The target, a VRR-NUC domain-containing protein from Enterococcus raffinosus: MQIETRKEGATSGDLRKLLENYGGLCWKVDSDAGVPDRFCGLPGWSFFAEVKKQGEEPRPLQRKQIERLHLLGLDAFSIAGKSGLEEFEQEYLANRFEKKEKTEVRLLDYPD

The starting design, an 82-residue minibinder: MRFSEEELDARLELYREIFYKLARVLRRELAERGGSEPVRRLLRELEEIERRLDEGIENRDEGMVQVAFQQLIALIQRMKRS

Here is the predicted structure of the unmutated complex.
């Protein structure tokens, strides 16, 4: 029997959930080395993104591929860890799009 | 706007690469939905967009390629909502 273990880094799944909270989509696409592996869409805006571990920077090949996307007029982001996702949300999402809140029971943690 | 023929060719090749990666994902999603008329209509729209992209590449018309790319993105977003 072949072992099928699929682990999605928590930060990659967090990007998808974040975008879905704003009514967006986040597709995993087959990626060449260095190309961000998520295609993301919100109303009127689409972009490529990759989530890296906290403190990680894009490697040279990845930086080159992001620069190529920018030459096409396409936005592309390398997002490092949970703090990177928080910065991305505040800078690009919270002031431009409405977060989708449902009437369902929310499992929000309010530690304070 | 400043660019060389080599820069244009590089941009066009990147558009083509990304376009067909996205189109492949879209086709896979549509195939999973079966062969209903709405799905067949979406496939025909995709084929028209693909023809526009190919024509833009062949004629080195970056504007046409950009339009085709934006049409693909819009089609993906419409499909996800349906």
């Amino acid at each position: 029997m072949q072992i099928e273990t699929r682990k999605e880094g928590a930060t990659s799944g967090d990007l998808r959930k974040l975008l879905e909270n704003y009514g967006g989509l986040c597709w995993k696409v087959d990626s060449d080395a260095g190309v961000p592996d998520r295609f993301c869409g919100l109303p009127g805006w689409s972009f490529f993104a990759e989530v890296k571990k906290q403190g990680e920077e894009p490697r040279p090949l990845q930086r080159k591929q992001i620069e190529r996307l920018h030459l096409l007029g396409l936005d592309a982001f390398s997002i490092a860890g949970k703090s990177g996702l928080e910065e991305f949300e505040q800078e690009y999402l919270a002031n431009r799009f409405e977060k989708k809140e449902k009437t369902e029971v929310r499992l929000l943690d309010y530690p304070d | 706007m400043r660019f060389s023929e080599e820069e244009l060719d590089a941009r066009l090749e990147l558009y083509r690469e990304i376009f067909y990666k996205l189109a492949r994902v879209l086709r896979r999603e549509l195939a999973e939905r079966g062969g209903s008329e709405p799905v067949r209509r979406l496939l025909r729209e995709l084929e028209e967009i693909e023809r526009r992209l190919d024509e833009g590449i062949e004629n080195r018309d970056e504007g046409m390629v950009q339009v085709a790319f934006q049409q693909l993105i819009a089609l993906i977003q419409r499909m996800k909502r349906s």

The site on the target spanned strands carrying L25, W27, F39 and F48, a helix carrying R68, L69 and L72, and loops that included D32, L42 and L74. The binder faced this largely hydrophobic surface with its first and third helices. All structures and binding effects described here were computed, and however plausible, they remain predictions. Each round changed the baseline, meaning the best design so far, and was compared with it.

Following L22K, the first swap, the complex showed impaired predicted binding. L22, in helix 1, had rested against target F39, and the lysine variant could not be placed reliably. Burying a charge against an aromatic ring probably cost hydration without supplying an acidic partner.

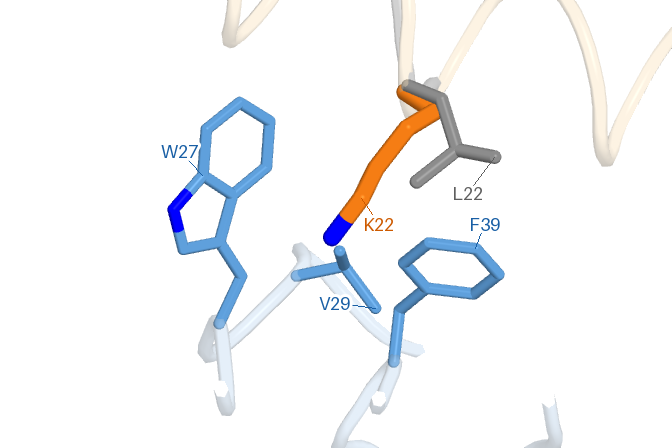
L22K laid onto the earlier pose near target W27, V29 and F39, with the old side chain gray, the new one orange and target residues blue. Only one of the repeated predictions is pictured each time, with dashes for its possible hydrogen bonds; a bond that most other predictions lack is treated as absent in the text.

The predicted effect of Y15L was weaker binding. Y15, in helix 1, had both leaned on target L72 and hydrogen-bonded to its backbone. The variant's placement was uncertain, but leucine has neither the reach nor the hydroxyl of tyrosine, which may explain the loss.

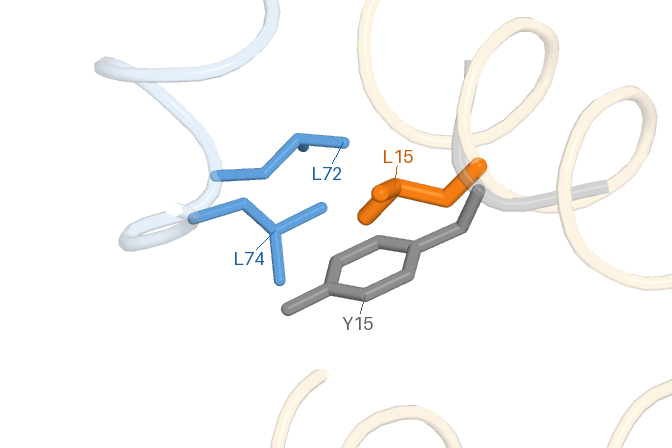
Y15L laid onto the earlier pose, with target L72 and L74.

The computed call for I76Y was a loss. I76, in helix 3, had lain against target W27, and no dependable binding mode emerged with tyrosine. The larger ring may have crowded a space suited to a compact side chain.

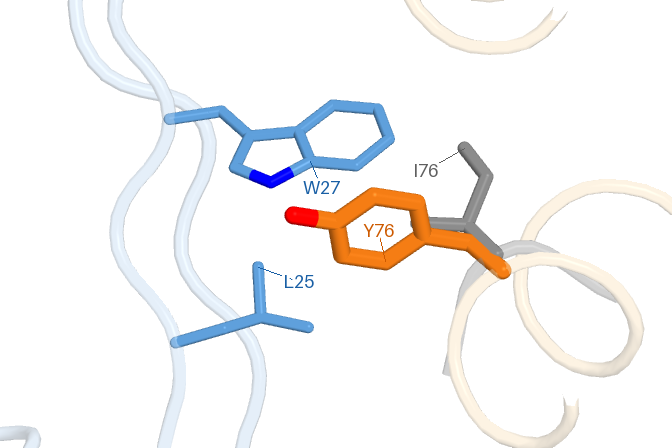
I76Y laid onto the earlier pose, with target L25 and W27.

The next round examined I76L with K80E, and predicted binding was diminished. These helix 3 positions had touched target W27 and L25, respectively, and the new arrangement was unresolved. Either the altered branching at 76 or the reversed charge at 80 could have been responsible.

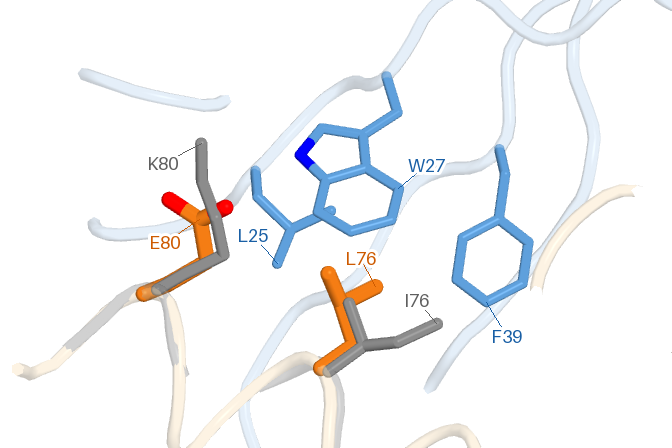
I76L and K80E laid onto the earlier pose, with target L25, W27 and F39.

With R11K, the complex was predicted to hold about as before. In helix 1, arginine had lain against target L72, whereas lysine only grazed target L71 and L72. Elsewhere, binder K80 gained a hydrogen bond to the backbone of target G23. Another long, positive side chain seemed acceptable, but the baseline kept arginine.

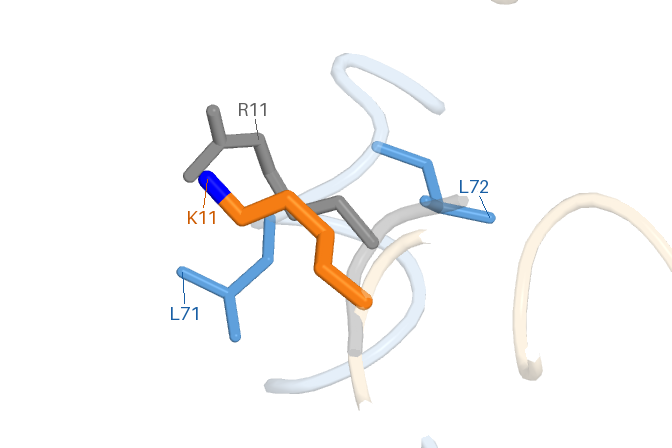
R11K, with target L71 and L72.

Following K21R and L22F together, modelled binding was impaired. In helix 1, K21 had formed a salt bridge with target D32, and L22 had met target F39. Both swaps preserved chemical character while adding bulk, so crowding was possible, but the variant had no trustworthy placement and neither swap could be singled out.

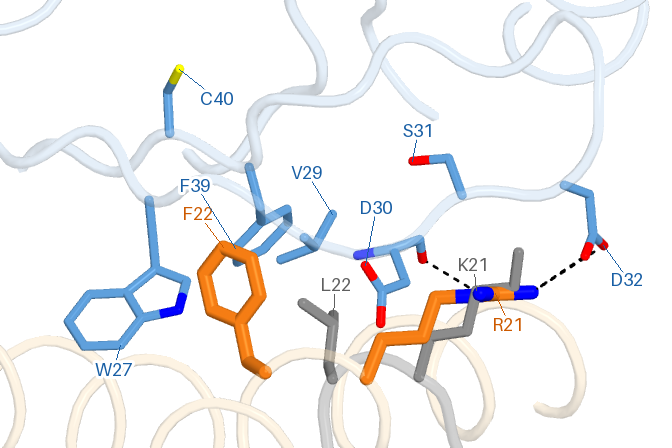
K21R and L22F, with target W27, V29, D30, D32 and F39.

The predicted effect of Q77M was stronger binding. Glutamine, in helix 3, had only brushed target L25, G41, L42 and W45, while methionine settled against L25, G41 and L42. A flexible, nonpolar chain presumably suited this greasy patch better than an amide, which needs hydrogen-bond partners when buried. Q77M entered the baseline.

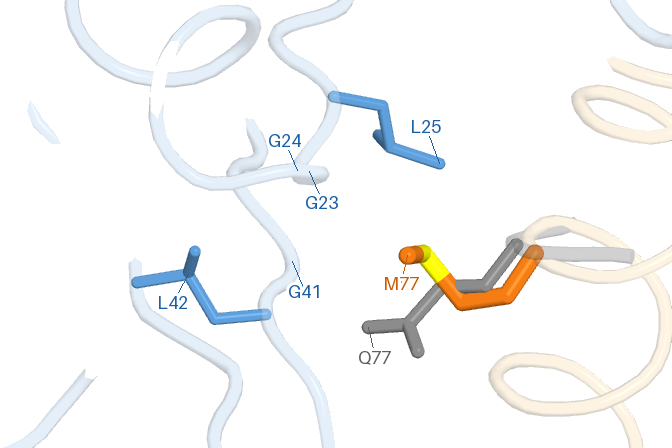
Q77M, with the old binder laid onto the new pose beside target L25, G41 and L42.

The computed call for V25S was essentially no change. Serine kept the contact that valine had made from helix 1 to target W27. Binder E29 lost touch with that ring while binder K80 reached it, perhaps balancing out. The baseline retained valine.

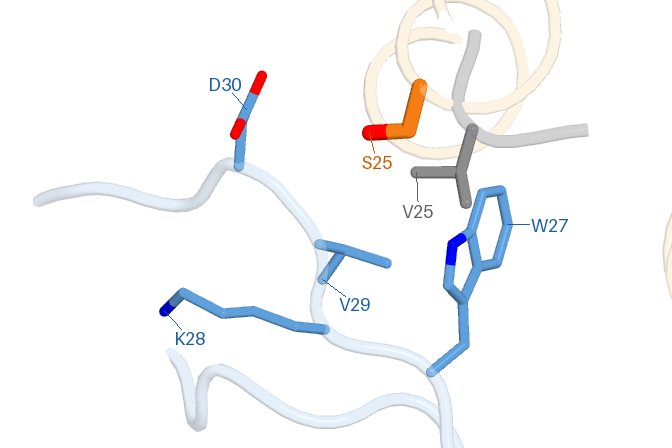
V25S, with target W27, K28, V29 and D30.

Next, R33Y was examined with I76Y, and predicted binding was greatly diminished. R33, in helix 1, had made no lasting target contact, while I76 had adjoined target W27. The variant's position was unclear. I76Y had already been unfavorable alone, but the baseline had since changed, so the steeper fall could not be assigned to R33Y.

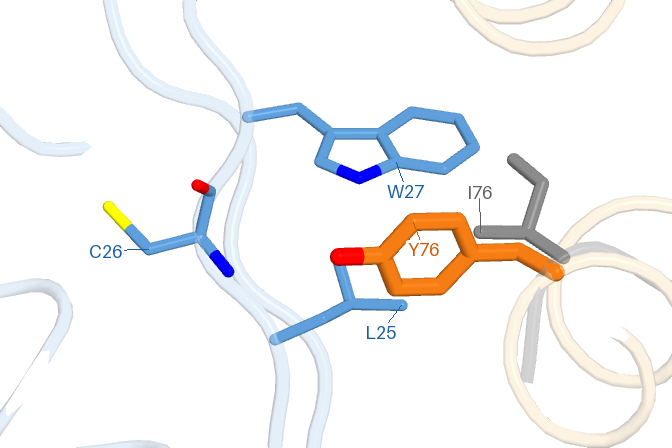
I76Y laid onto the earlier pose, with target L25, C26 and W27.

Owing to E29D, the complex was predicted to weaken. E29, in helix 1, had lain along target W27, and the aspartate variant found no reliable fit. Aspartate keeps the charge but is one carbon shorter and less favorable in a helix, so reach or helix stability may have suffered.

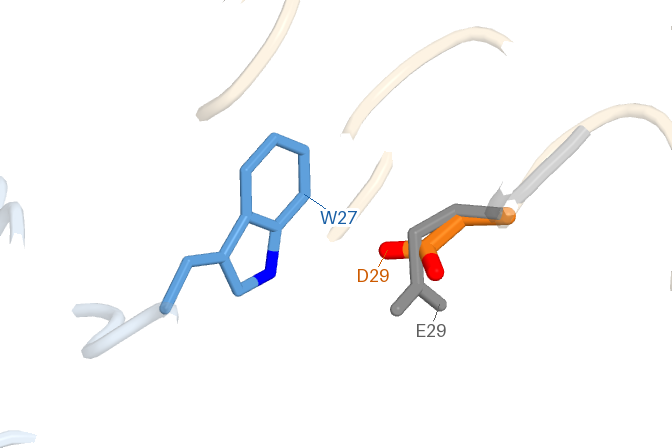
E29D laid onto the earlier pose, with target W27.

Following R2N and K80A, the complex showed improved predicted binding. Position 2, in a loop, made no steady contact before or after. K80 had also lacked one in this baseline, but alanine sat against target L25, and binder I18 gained contact with target L69. A small nonpolar group may have let helix 3 sit more snugly, though the swaps were not tested separately. Both were carried forward.

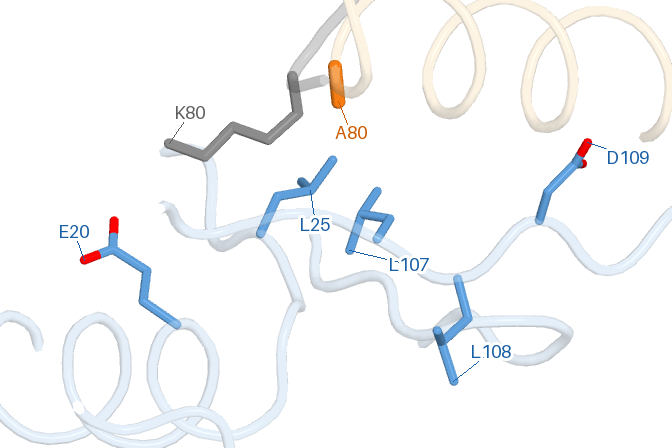
K80A, with target E20, L25, L107 and L108.

The expected effect of R11Q was much weaker binding. Arginine's contact with target L72 gave way to an uncertain binding mode. Since lysine had been tolerated, length or positive charge seemed to matter, although the contacts revealed no acidic partner to explain a need for charge.

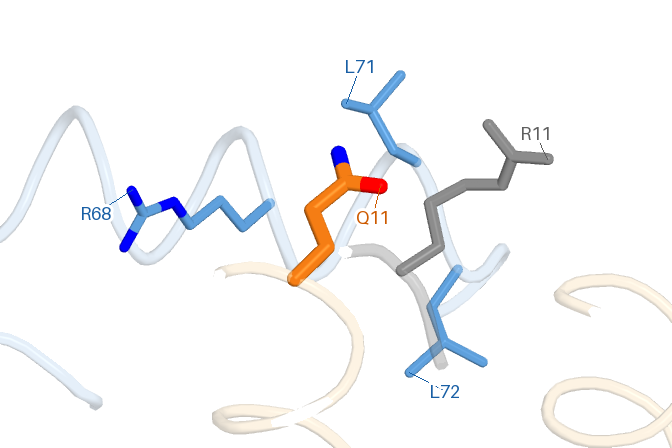
R11Q, with target R68, L71 and L72.

The computed call for R11S with I18F was a large loss. R11 had met target L72, and I18, further along helix 1, had nestled against target F48 and L69. The variant could not be positioned with confidence. Serine, like glutamine, removed length and charge, so the loss did not establish whether phenylalanine was too bulky at 18.

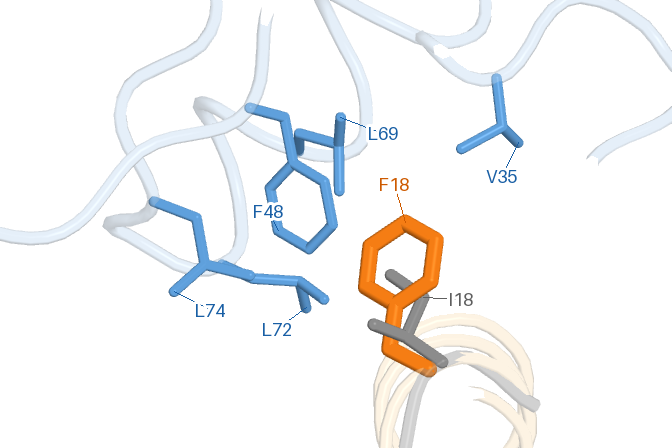
I18F laid onto the earlier pose, with target V35, F48, L69 and L72.

V25S was examined again on the updated baseline, and predicted binding was diminished. Serine kept valine's contacts with target W27 and V29, and also touched target D30 and hydrogen-bonded to its backbone. Binder L22 reached target V29 and F48, and binder R24 formed a salt bridge with target D32, which binder E17 no longer approached. However, binder M77 lost target L42. These mostly favorable changes did not readily explain the decline. A swap that was neutral in one background had proved costly in another.

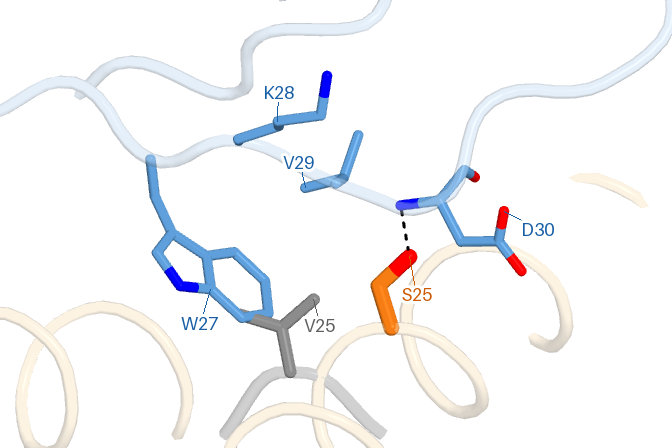
V25S, with target W27, K28, V29 and D30.

Owing to R11Q with L26Y, the complex was predicted to weaken sharply. These helix 1 positions had contacted target L72 and W27, respectively, and the new geometry was unresolved. R11Q alone had caused a large loss, so little could be learned about tyrosine at 26.

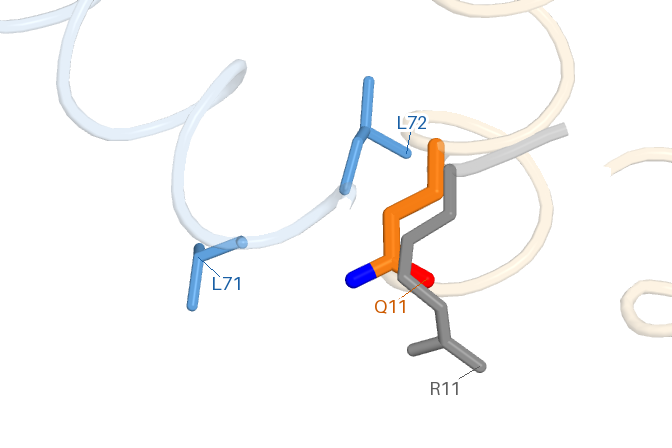
R11Q, with target L71 and L72.

Following L14M and I18T, modelled binding was severely impaired. From neighboring turns of helix 1, L14 had touched target R68 and L72, and I18 had touched target F48 and L69. No convincing placement emerged. Methionine's flexibility, threonine's smaller and more polar side chain, or both could have loosened this hydrophobic cluster.

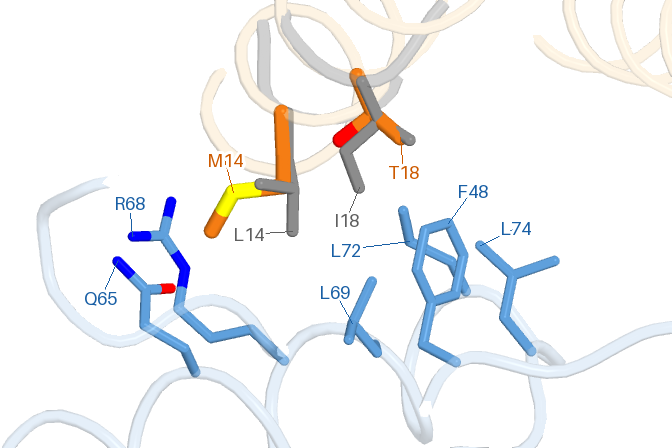
L14M and I18T laid onto the earlier pose, with target F48, R68, L69 and L72.

The predicted effect of L14H was far weaker binding. Leucine had fitted against target R68 and L72, whereas the histidine variant had no reliable orientation. A flat, polar ring was probably a poor substitute for leucine's branched hydrocarbon surface.

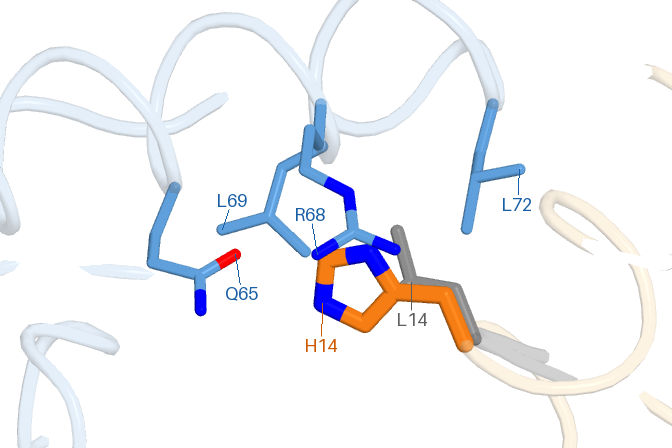
L14H laid onto the earlier pose, with target Q65, R68, L69 and L72.

The computed call for M79A with R81F was a gain. At the end of helix 3, position 79 gave up its contact with target W27, while position 81, previously without a steady partner, brought phenylalanine against target G24, L25, G41 and L42. The binder also shifted on the target. Glycines leave room for a ring to lie close to the backbone, which may have helped, but the smaller residue at 79 could also have enabled the shift. Both swaps joined the baseline.

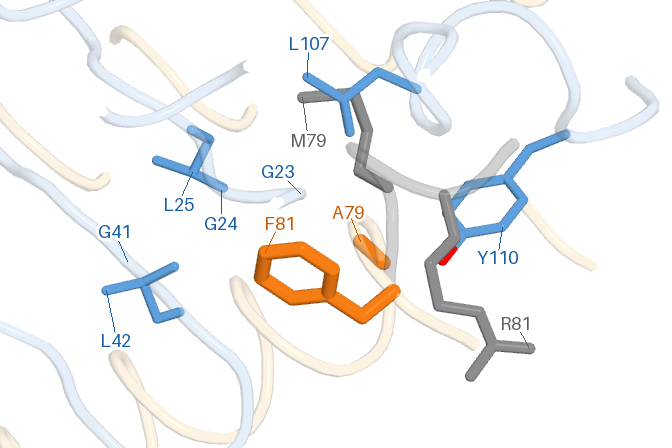
M79A and R81F, with target G24, L25, G41 and L42.

Here E17R was examined, and predicted binding was greatly enhanced. Glutamate, in helix 1, had held a negative charge near target D32, whereas arginine lay against that aspartate and formed a salt bridge with it. Binder E7 also gained a salt bridge with target K64, and binder L22 reached target F48. Turning repulsion into attraction was the likeliest explanation, and E17R was kept.

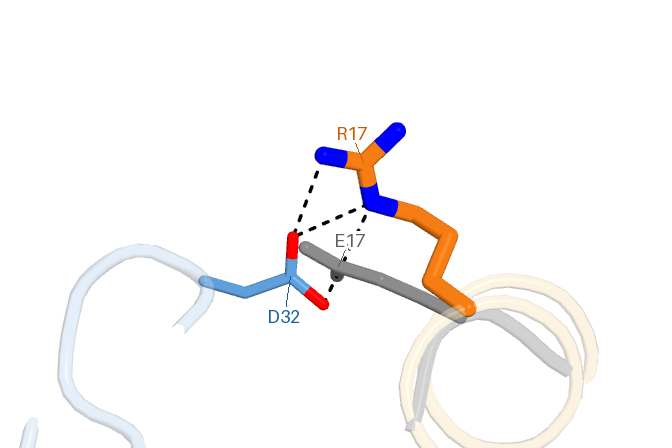
E17R, with target D32.

The best design overall carried R2N, E17R, Q77M, M79A, K80A and R81F. It had a confidently modelled interface and was predicted to bind far better than the starting design.

Its sequence: MNFSEEELDARLELYRRIFYKLARVLRRELAERGGSEPVRRLLRELEEIERRLDEGIENRDEGMVQVAFQQLIALIMRAAFS

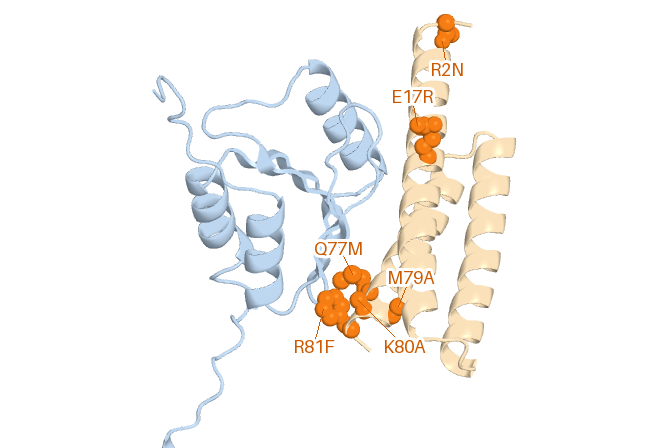
The whole final complex, with the target pale blue, the binder pale orange and side chains that differ from the start as orange spheres.

For this target, the predictions favored a hydrophobic core bordered by matching charges. Along helix 1, that meant keeping L14 against target Q65 and R68, I18 against target V35 and F48, and L22 against target F39 and F48. It also meant a long, positive side chain at 11 and tyrosine at 15, whose hydrogen bond went to the backbone of target R68 in the final model. Binder R17 and K21 paired with target D32, while binder E7 paired with target K64 and R68.

Target W27 was surrounded by binder V25, L26, E29 and I76. In helix 3, Q66 and F69 met target L72, and I73 met target F39. At that helix's end, the predictions favored nonpolar M77 and aromatic F81 over target G41 and L42, with alanines at 79 and 80, though positions 79 to 81 improved only in paired swaps. They argued against an acid facing target D32 and, on the binder, against polar replacements at 14, 22 or 25, a shorter neutral residue at 11, leucine at 15, aspartate at 29 and a bulky ring at 76.